# Designing an antibody Fv against bacteriophage lambda head decoration protein D

The target, from Cetobacterium (possibly a single domain): MDKTLKTDNLFNGYIAPRVVKGVEVEAGTYLRGTAIGEVAGTFKQIGESTYEATTLYGIVANDVTLASKGKVEVYLSGEFNKEALNVKSGANVNDLVIPGRKIGIFIS

The starting Fv, numbered sequentially along each chain: VH: QVQLVQSGAEVKKPGSSVKVSCKASGGSLSDYAVSWVRQAPGQGLEWMGGINRKHGMLNYAQKFQGRVTITADESTSTAYMELSSLRSEDTAVYYCARSPREIPLQELPYWGRGTLVTVSS VL: DIQMTQSPSTLSASVGDRVTITCRASEGIPYQLAWYQQKPGKAPKLLIYKADFLQSGVPSRFSGSRSGTEFTLTISSLQPDDFATYYCQQFYGFLYTFGGGTKVEIK

Modelled complex:
Amino acid sequence: MDKTLKTDNLFNGYIAPRVVKGVEVEAGTYLRGTAIGEVAGTFKQIGESTYEATTLYGIVANDVTLASKGKVEVYLSGEFNKEALNVKSGANVNDLVIPGRKIGIFIS
Amino acid sequence: QVQLVQSGAEVKKPGSSVKVSCKASGGSLSDYAVSWVRQAPGQGLEWMGGINRKHGMLNYAQKFQGRVTITADESTSTAYMELSSLRSEDTAVYYCARSPREIPLQELPYWGRGTLVTVSS
Amino acid sequence: DIQMTQSPSTLSASVGDRVTITCRASEGIPYQLAWYQQKPGKAPKLLIYKADFLQSGVPSRFSGSRSGTEFTLTISSLQPDDFATYYCQQFYGFLYTFGGGTKVEIK
Repeated sequence: MDKTLKTDNLFNGYIAPRVVKGVEVEAGTYLRGTAIGEVAGTFKQIGESTYEATTLYGIVANDVTLASKGKVEVYLSGEFNKEALNVKSGANVNDLVIPGRKIGIFIS
Repeated sequence: QVQLVQSGAEVKKPGSSVKVSCKASGGSLSDYAVSWVRQAPGQGLEWMGGINRKHGMLNYAQKFQGRVTITADESTSTAYMELSSLRSEDTAVYYCARSPREIPLQELPYWGRGTLVTVSS
Repeated sequence: DIQMTQSPSTLSASVGDRVTITCRASEGIPYQLAWYQQKPGKAPKLLIYKADFLQSGVPSRFSGSRSGTEFTLTISSLQPDDFATYYCQQFYGFLYTFGGGTKVEIK
């Protein structure tokens, strides 16, 4: 029995091109759908200090747990299901909508 | 391979309008973002505007606001650019270009061959 | 509108030379920049997108980079096929803007 455990609901529709980039992040667990921001060449989850929604860079493509600094792959564009996106506690996924549209990340 | 087929060359008088068409061969165009870009003789590329009906995008460069109308016909997979109140400075090759995916605000890998519009006094 | 200042406007180079072309954006455009090549009588051809991604079918001697609002196209070893005009283009915030172009001439 193939149990994908859940229907993969990150994308709206089935035509999401796979333009991904590996970016270096701190140790931690990054789930598929985690929003990553960029400030001065450094990448962290949206909701970290200074990584507000306006710093949005990409969306984590695959679950990964990093014991130390390492790379995660992020989508740089696409159509994304809001309910499948993750930000750090205290931040709000709704705040990604406008910044995302400016860089080709469409959230709905 | 995506091919964008544009309407033929036109000669227009000052003050008139021109409507250039752009049709994708072998696929839908209306779900993609389409940009219109012009190039006057010996000059650089100039973006005029773009449309993506799927995401509700319709934007014009400030220079052309009020004179350009960009539309798309879903039933015929054809995009149109209409430029009104033509002047001799509007003599140029007009290109359509399409996004790689059904997502706007992307690069432009697919281009039509261009339509020469000549505005003669 | 975001302005793209491209330099130089013309450069002369020989086969085998390393060629560098620069575009500067008037405001932040993160990585939303593409590079195009155009030969006389032809439509532009996409080379680089998202500042540093090489388009499929484009030779690896072409590369792009970003430092803040400054973007660079590099041709590591110029070939006869590379004599053309190059344009940068930003695609941030629903409005696109081209740079003024750089004509690369044989010398």

Every structure and binding outcome here is a computed prediction, not a measurement.

## CDR-L1, CDR-L3 and CDR-H3

Round 1. VL Tyr31 rests on target Tyr57, while VL Gln32 and Gly93 hydrogen-bond to the backbone of target Ile103 and Lys102, respectively. Would VL Tyr31His, Gln32Tyr and Gly93Ser be a step backward?

Prediction: Yes, binding worsens, so the starting Fv remains the working design. No reliable pose emerges to show which mutation is responsible.

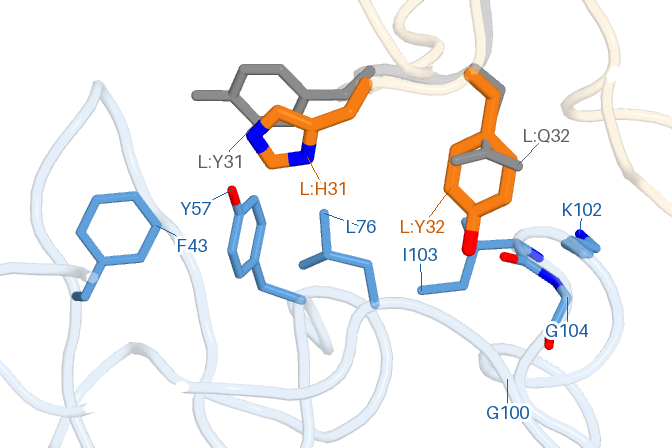
VL Gln32Tyr and Tyr31His, overlaid on the earlier pose near target Tyr57 and Ile103, with old side chains gray, new ones orange and target residues blue. The close-ups each come from a single predicted structure, whose polar contacts are dashed; the text follows the consensus of the predictions, so the two can differ.

Round 2. VL Phe91 only grazes target Lys102. How would binding shift with VL Phe91Gln?

Prediction: It would probably strengthen greatly, and the mutation is kept. The glutamine is equally peripheral, but the pose shifts. VL Phe94 replaces VH Leu105 against target Lys102, and two hydrogen bonds to the target backbone disappear. These contacts don't explain the gain.

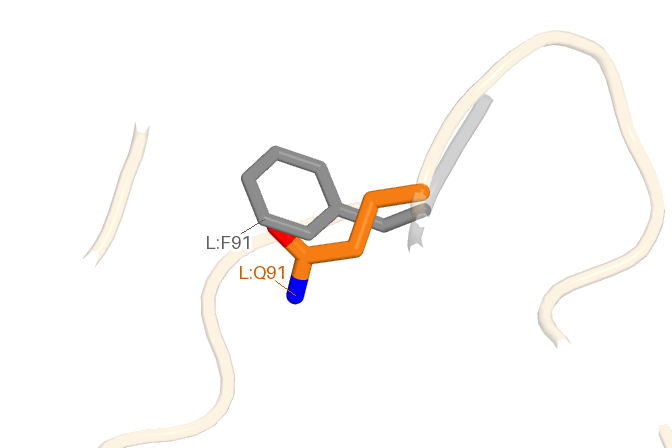
VL Phe91Gln, with no target residue near enough to draw.

Round 3. VH Leu105 and VL Pro30 make no lasting contact, and VL Gln32 lies against target Ile103. Would VH Leu105Phe with VL Pro30Lys and Gln32Met hurt binding?

Prediction: No, it should help, and all three join the working design. The phenylalanine meets target Gly104 and Phe106, the lysine hydrogen-bonds to the target Thr54 backbone, and both lysine and methionine touch target Ile103. VL Tyr31 gains hydrogen bonds to the backbone of target Tyr57 and Leu76. Better hydrophobic packing may contribute, though the credit cannot be divided.

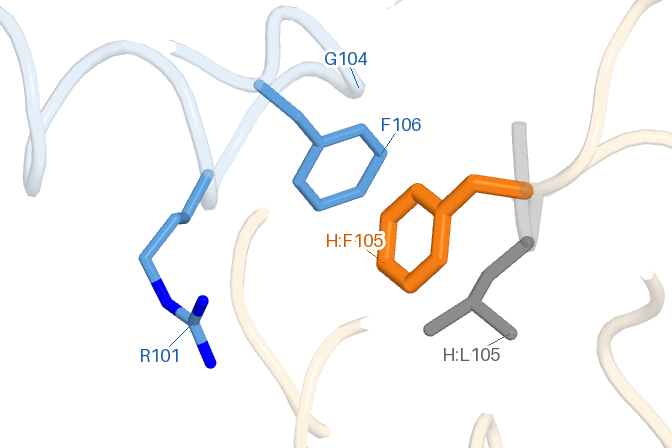
VH Leu105Phe beside target Gly104 and Phe106.

Round 4. VH Gln106 has no stable contact with the target. Would VH Gln106Glu set the binder back?

Prediction: Yes, binding worsens sharply, and glutamine stays. The pose changes, with the glutamate just brushing target Ile103. A negative charge may be costly beside this nonpolar residue.

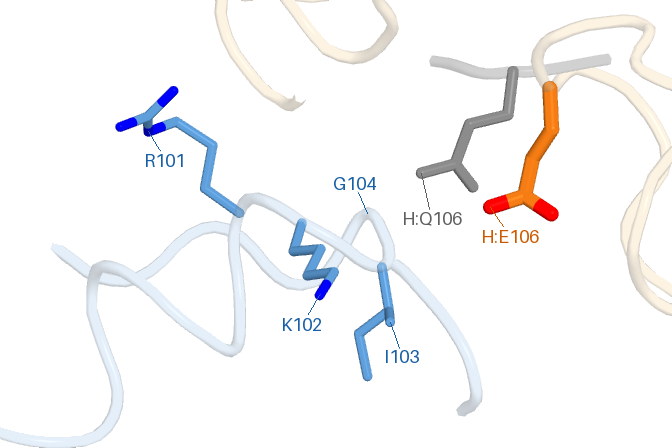
VH Gln106Glu near target Ile103 and Gly104.

## Around target Val19, Leu76 and Arg101

Round 5. VH Gly56 skims target Arg101, and VL Lys50 lies across target Val19 and Leu76. What would VH Gly56Asp with VL Lys50Gln do to binding?

Prediction: It would likely weaken greatly, so both are dropped. The aspartate forms no salt bridge, and the glutamine retains only target Leu76. Contacts with target Ile15 and Val20 also go. Lysine's longer hydrocarbon stem may matter, but either mutation could be responsible.

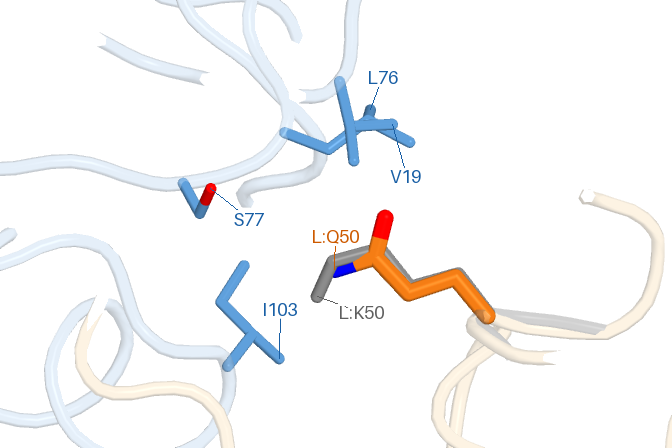
VL Lys50Gln near target Val19 and Leu76.

Round 6. VL Tyr31 packs against target Tyr57 and Leu76 and hydrogen-bonds to both backbones. Would VL Tyr31Ser hurt?

Prediction: Yes, it is expected to hurt, and tyrosine stays. Serine makes no steady contact, presumably because it lacks the ring and the reach to place its hydroxyl.

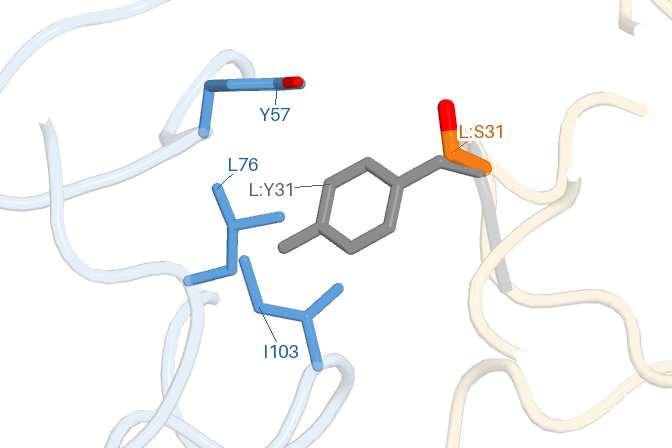
VL Tyr31Ser opposite target Tyr57 and Leu76.

Round 7. VH Gly56 is at the fringe of target Arg101, and VH Phe105 covers target Gly104 and Phe106. Would VH Gly56Ala and Phe105Tyr be a step backward?

Prediction: No, more like standing still, and neither is kept. The alanine remains marginal and the tyrosine loses its hold, hinting that this ring's packing is dispensable.

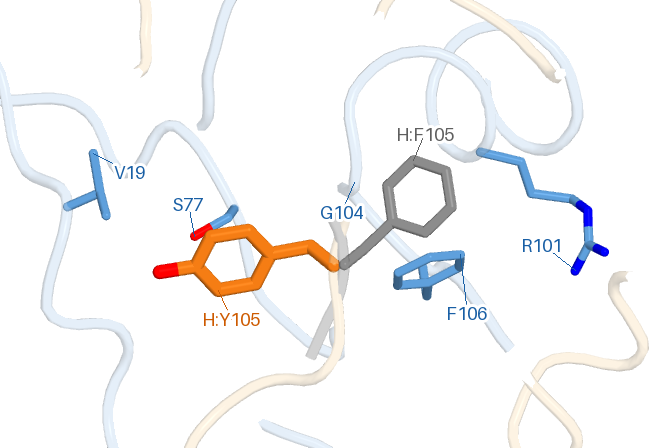
VH Phe105Tyr near target Gly104 and Phe106.

Round 8. VH Arg101 touches target Ile15, VL Tyr49 and Lys50 share target Val19, and the lysine also reaches target Leu76. How would binding respond to VH Arg101Leu with VL Tyr49Lys and Lys50Asn?

Prediction: It would likely weaken severely, and all three are discarded. No dependable pose is found. Disturbed packing around target Val19 is one possible cause.

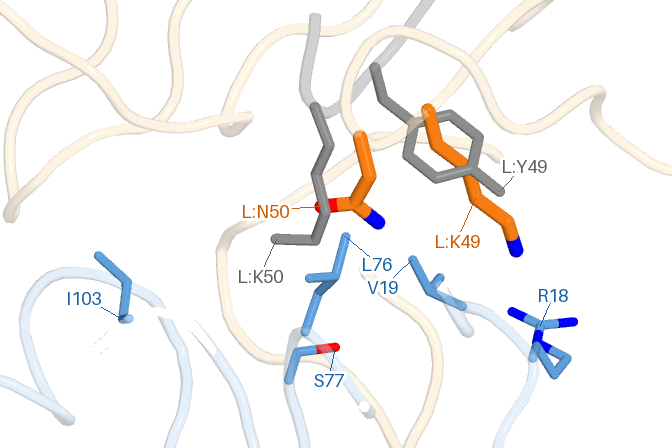
VL Lys50Asn and Tyr49Lys near target Val19 and Leu76.

Round 9. VL Tyr31 grips target Tyr57 and Leu76, while VL Tyr92 rests on target Lys102 and Ile103. Would VL Tyr31His and Tyr92Arg harm binding?

Prediction: Yes, they should, so both tyrosines remain. Histidine keeps the packing without the hydrogen bonds. Arginine loses target Ile103 and brings positive charge close to target Lys102. Either effect could be costly.

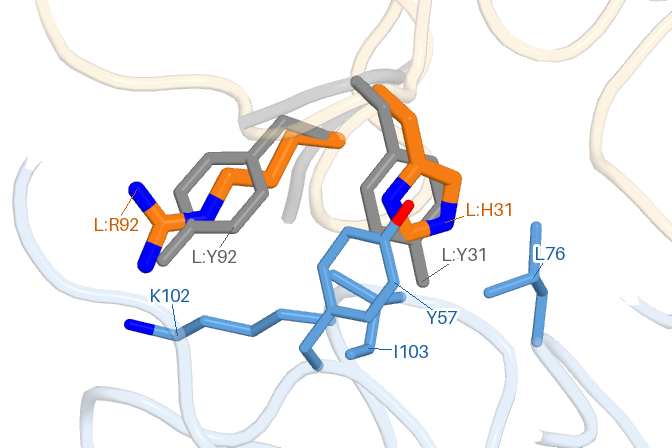
VL Tyr31His and Tyr92Arg near target Tyr57, Leu76, Lys102 and Ile103.

## The target Phe106 patch and the VL contacts

Round 10. Neither VH Asp31 nor VH Asn52 touches the target consistently. Would VH Asp31Asn and Asn52Phe be a setback?

Prediction: No, a step forward, and both enter the working design. The phenylalanine packs against target Phe106 and VH Met57 gains target Arg101, though VH Glu102 and VL Phe94 lose contacts. Added hydrophobic cover is a plausible reason, but VH Asn31, still out of contact, also removes a charge.

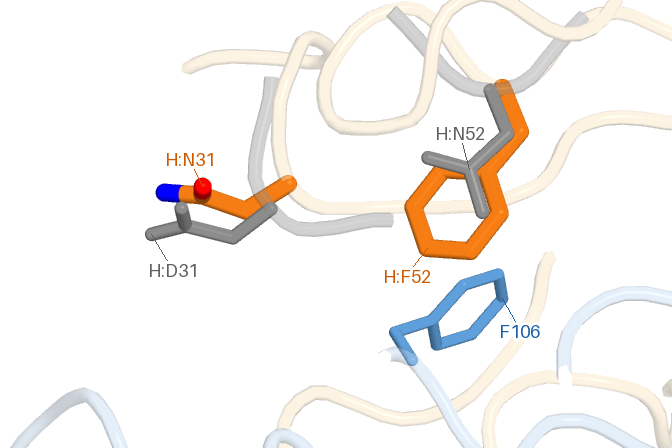
VH Asn52Phe and Asp31Asn, shown with target Phe106.

Round 11. VL Tyr31 now also touches target Ile103, and VL Phe53 spans target Val19, Val20, Lys21 and Leu76. How would binding shift with VL Tyr31Met and Phe53Trp?

Prediction: It would likely weaken, and neither is adopted. Methionine keeps only target Tyr57, with no hydrogen bonds, and tryptophan keeps only the two valines. Both seem to fit less well.

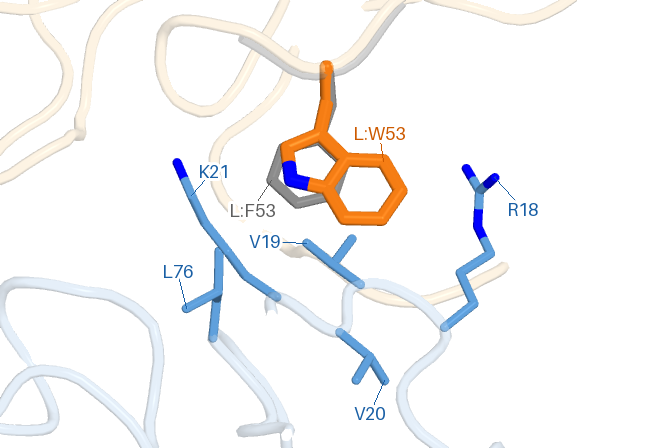
VL Phe53Trp beside target Val19, Val20, Lys21 and Leu76.

Round 12. VH Phe105 now lies on target Glu79 and Phe106, while VL Lys30 contacts target Thr54 and Ile103. Would VH Phe105Gly and VL Lys30Pro hurt?

Prediction: No, likely no real effect, and the working design stands. Both positions lose their contacts, so these appear optional here. That hints at VL Met32 as the useful part of round 3, though it is never tested alone.

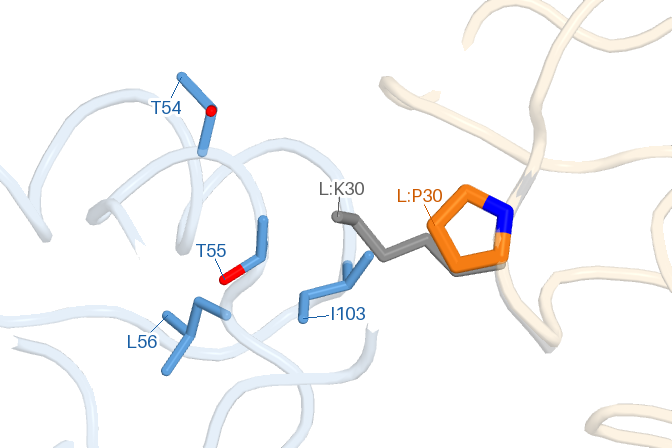
VL Lys30Pro near target Thr54 and Ile103.

Round 13. VL Tyr31 holds target Tyr57, Leu76 and Ile103, and VL Asp52 forms a salt bridge with target Lys21. Would VL Tyr31Leu and Asp52Thr be a step backward?

Prediction: Yes, binding worsens greatly, and both are rejected. There is no trustworthy pose, but leucine's side chain cannot hydrogen-bond and threonine has no charge, so two polar anchors are probably lost.

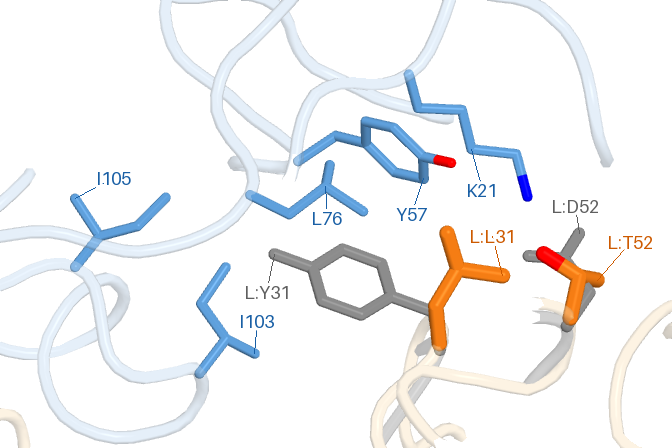
VL Tyr31Leu and Asp52Thr, overlaid on the earlier pose near target Lys21, Tyr57 and Leu76.

Round 14. VH Phe52 sits against target Phe106. What would VH Phe52Leu do to binding?

Prediction: It would probably not shift, and phenylalanine stays. Leucine makes only glancing contact, suggesting that close ring packing is unnecessary here.

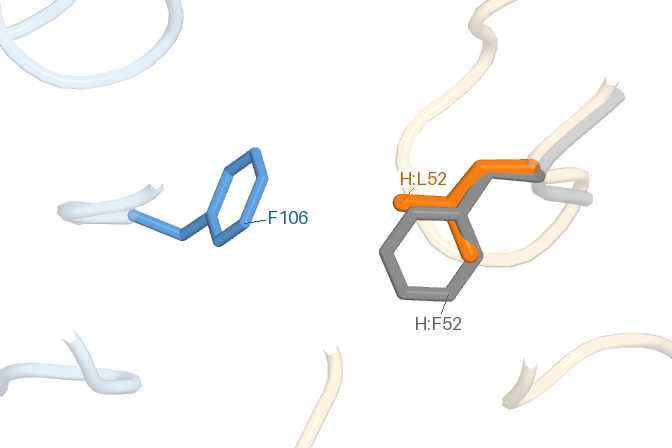
VH Phe52Leu beside target Phe106.

## CDR-H3 and its VL neighbours

Round 15. VH Glu102 grazes target Ile15, VL Tyr49 rests on target Val19, and VL Tyr92 covers target Lys102 and Ile103. Would VH Glu102Trp with VL Tyr49Ile and Tyr92Glu hurt?

Prediction: Yes, badly, and none is kept. Tryptophan reaches target Gly13, Ile15 and Glu79, and isoleucine retains target Val19. The glutamate disengages, however, and VL Tyr31 loses its hydrogen bond to target Leu76. These losses may outweigh the new packing.

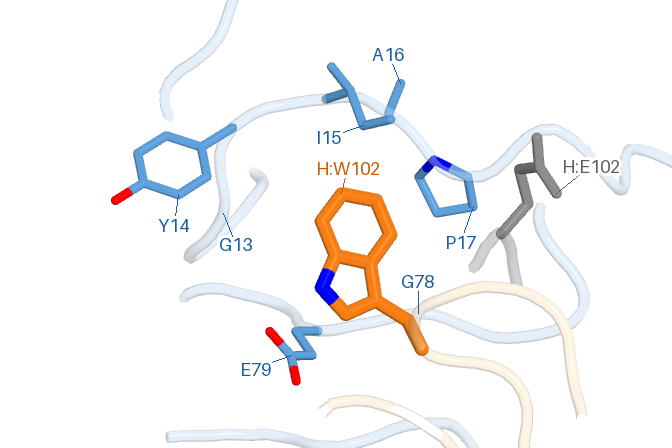
VH Glu102Trp near target Gly13, Ile15 and Glu79, with the old binder overlaid on the new pose.

Round 16. VH Gln106 brushes target Ile103 and Gly104. Would VH Gln106Thr set the binder back?

Prediction: No, binding holds about level, and glutamine remains. Threonine just skims target Gly104. Tolerance of this neutral residue supports charge as the problem in round 4.

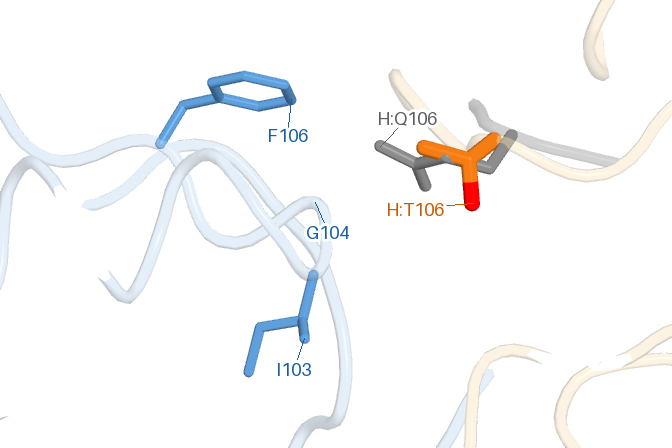
VH Gln106Thr near target Ile103 and Gly104.

Round 17. VH Glu102 borders target Ile15, VH Phe105 touches target Glu79 and Phe106, and VL Lys30 meets target Thr54 and Ile103. How would binding shift with VH Glu102Gly, VH Phe105Gly and VL Lys30Pro?

Prediction: It would likely weaken, so the working design is unchanged. The latter two lose their contacts, as they did harmlessly in round 12, which points to VH Glu102Gly in this combination. That glycine hardly touches the target, and VH Ile103 leaves target Pro17, perhaps because the loop loosens.

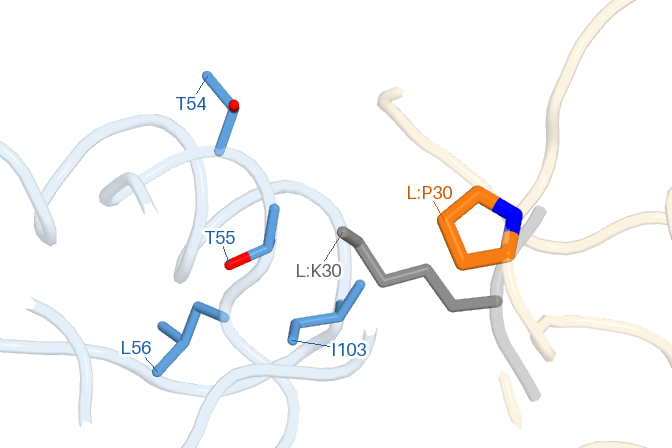
VL Lys30Pro, shown with target Thr54 and Ile103.

## The whole interface

The best design comes from round 10: VH: QVQLVQSGAEVKKPGSSVKVSCKASGGSLSNYAVSWVRQAPGQGLEWMGGIFRKHGMLNYAQKFQGRVTITADESTSTAYMELSSLRSEDTAVYYCARSPREIPFQELPYWGRGTLVTVSS VL: DIQMTQSPSTLSASVGDRVTITCRASEGIKYMLAWYQQKPGKAPKLLIYKADFLQSGVPSRFSGSRSGTEFTLTISSLQPDDFATYYCQQQYGFLYTFGGGTKVEIK

It carries VH Asp31Asn, Asn52Phe and Leu105Phe with VL Pro30Lys, Gln32Met and Phe91Gln. It is predicted to bind far better than the start, with a confidently modelled interface.

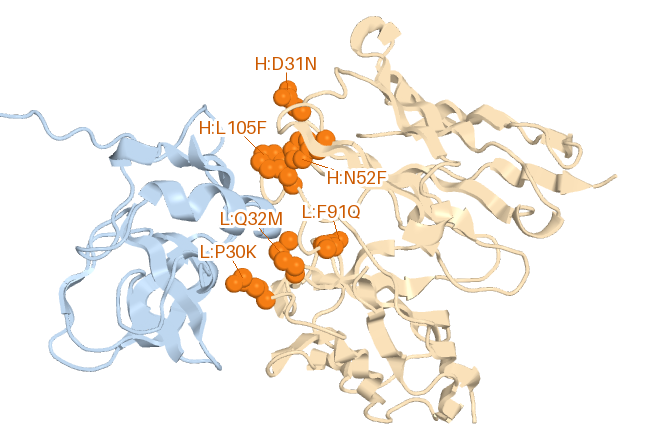
The final complex, with the target pale blue, the binder pale orange and mutated side chains as orange spheres.

The predictions favor tyrosine at VL 31, which both packs and hydrogen-bonds at target Tyr57 and Leu76. Every variant replacing it fares worse. They strongly favor glutamine over phenylalanine at VL 91, for reasons the contacts leave open.

Evidence from combined mutations supports VL Tyr49, Lys50 and Phe53 around target Val19, VL Met32 and Tyr92 around target Ile103, and acidic VL Asp52 opposite target Lys21. Near target Phe106, either phenylalanine or leucine serves at VH 52, while VH 105 is permissive.

Salt bridges from VH Lys54 to target Glu79 and VL Arg66 to target Glu38 persist but are untested, as is the VH His55 hydrogen bond to target Glu79.

The clearest things to avoid are glutamate at VH 106 and serine at VL 31. More tentatively, the predictions disfavor either charge at VL 92, shorter polar side chains at VL 50 and glycine at VH 102.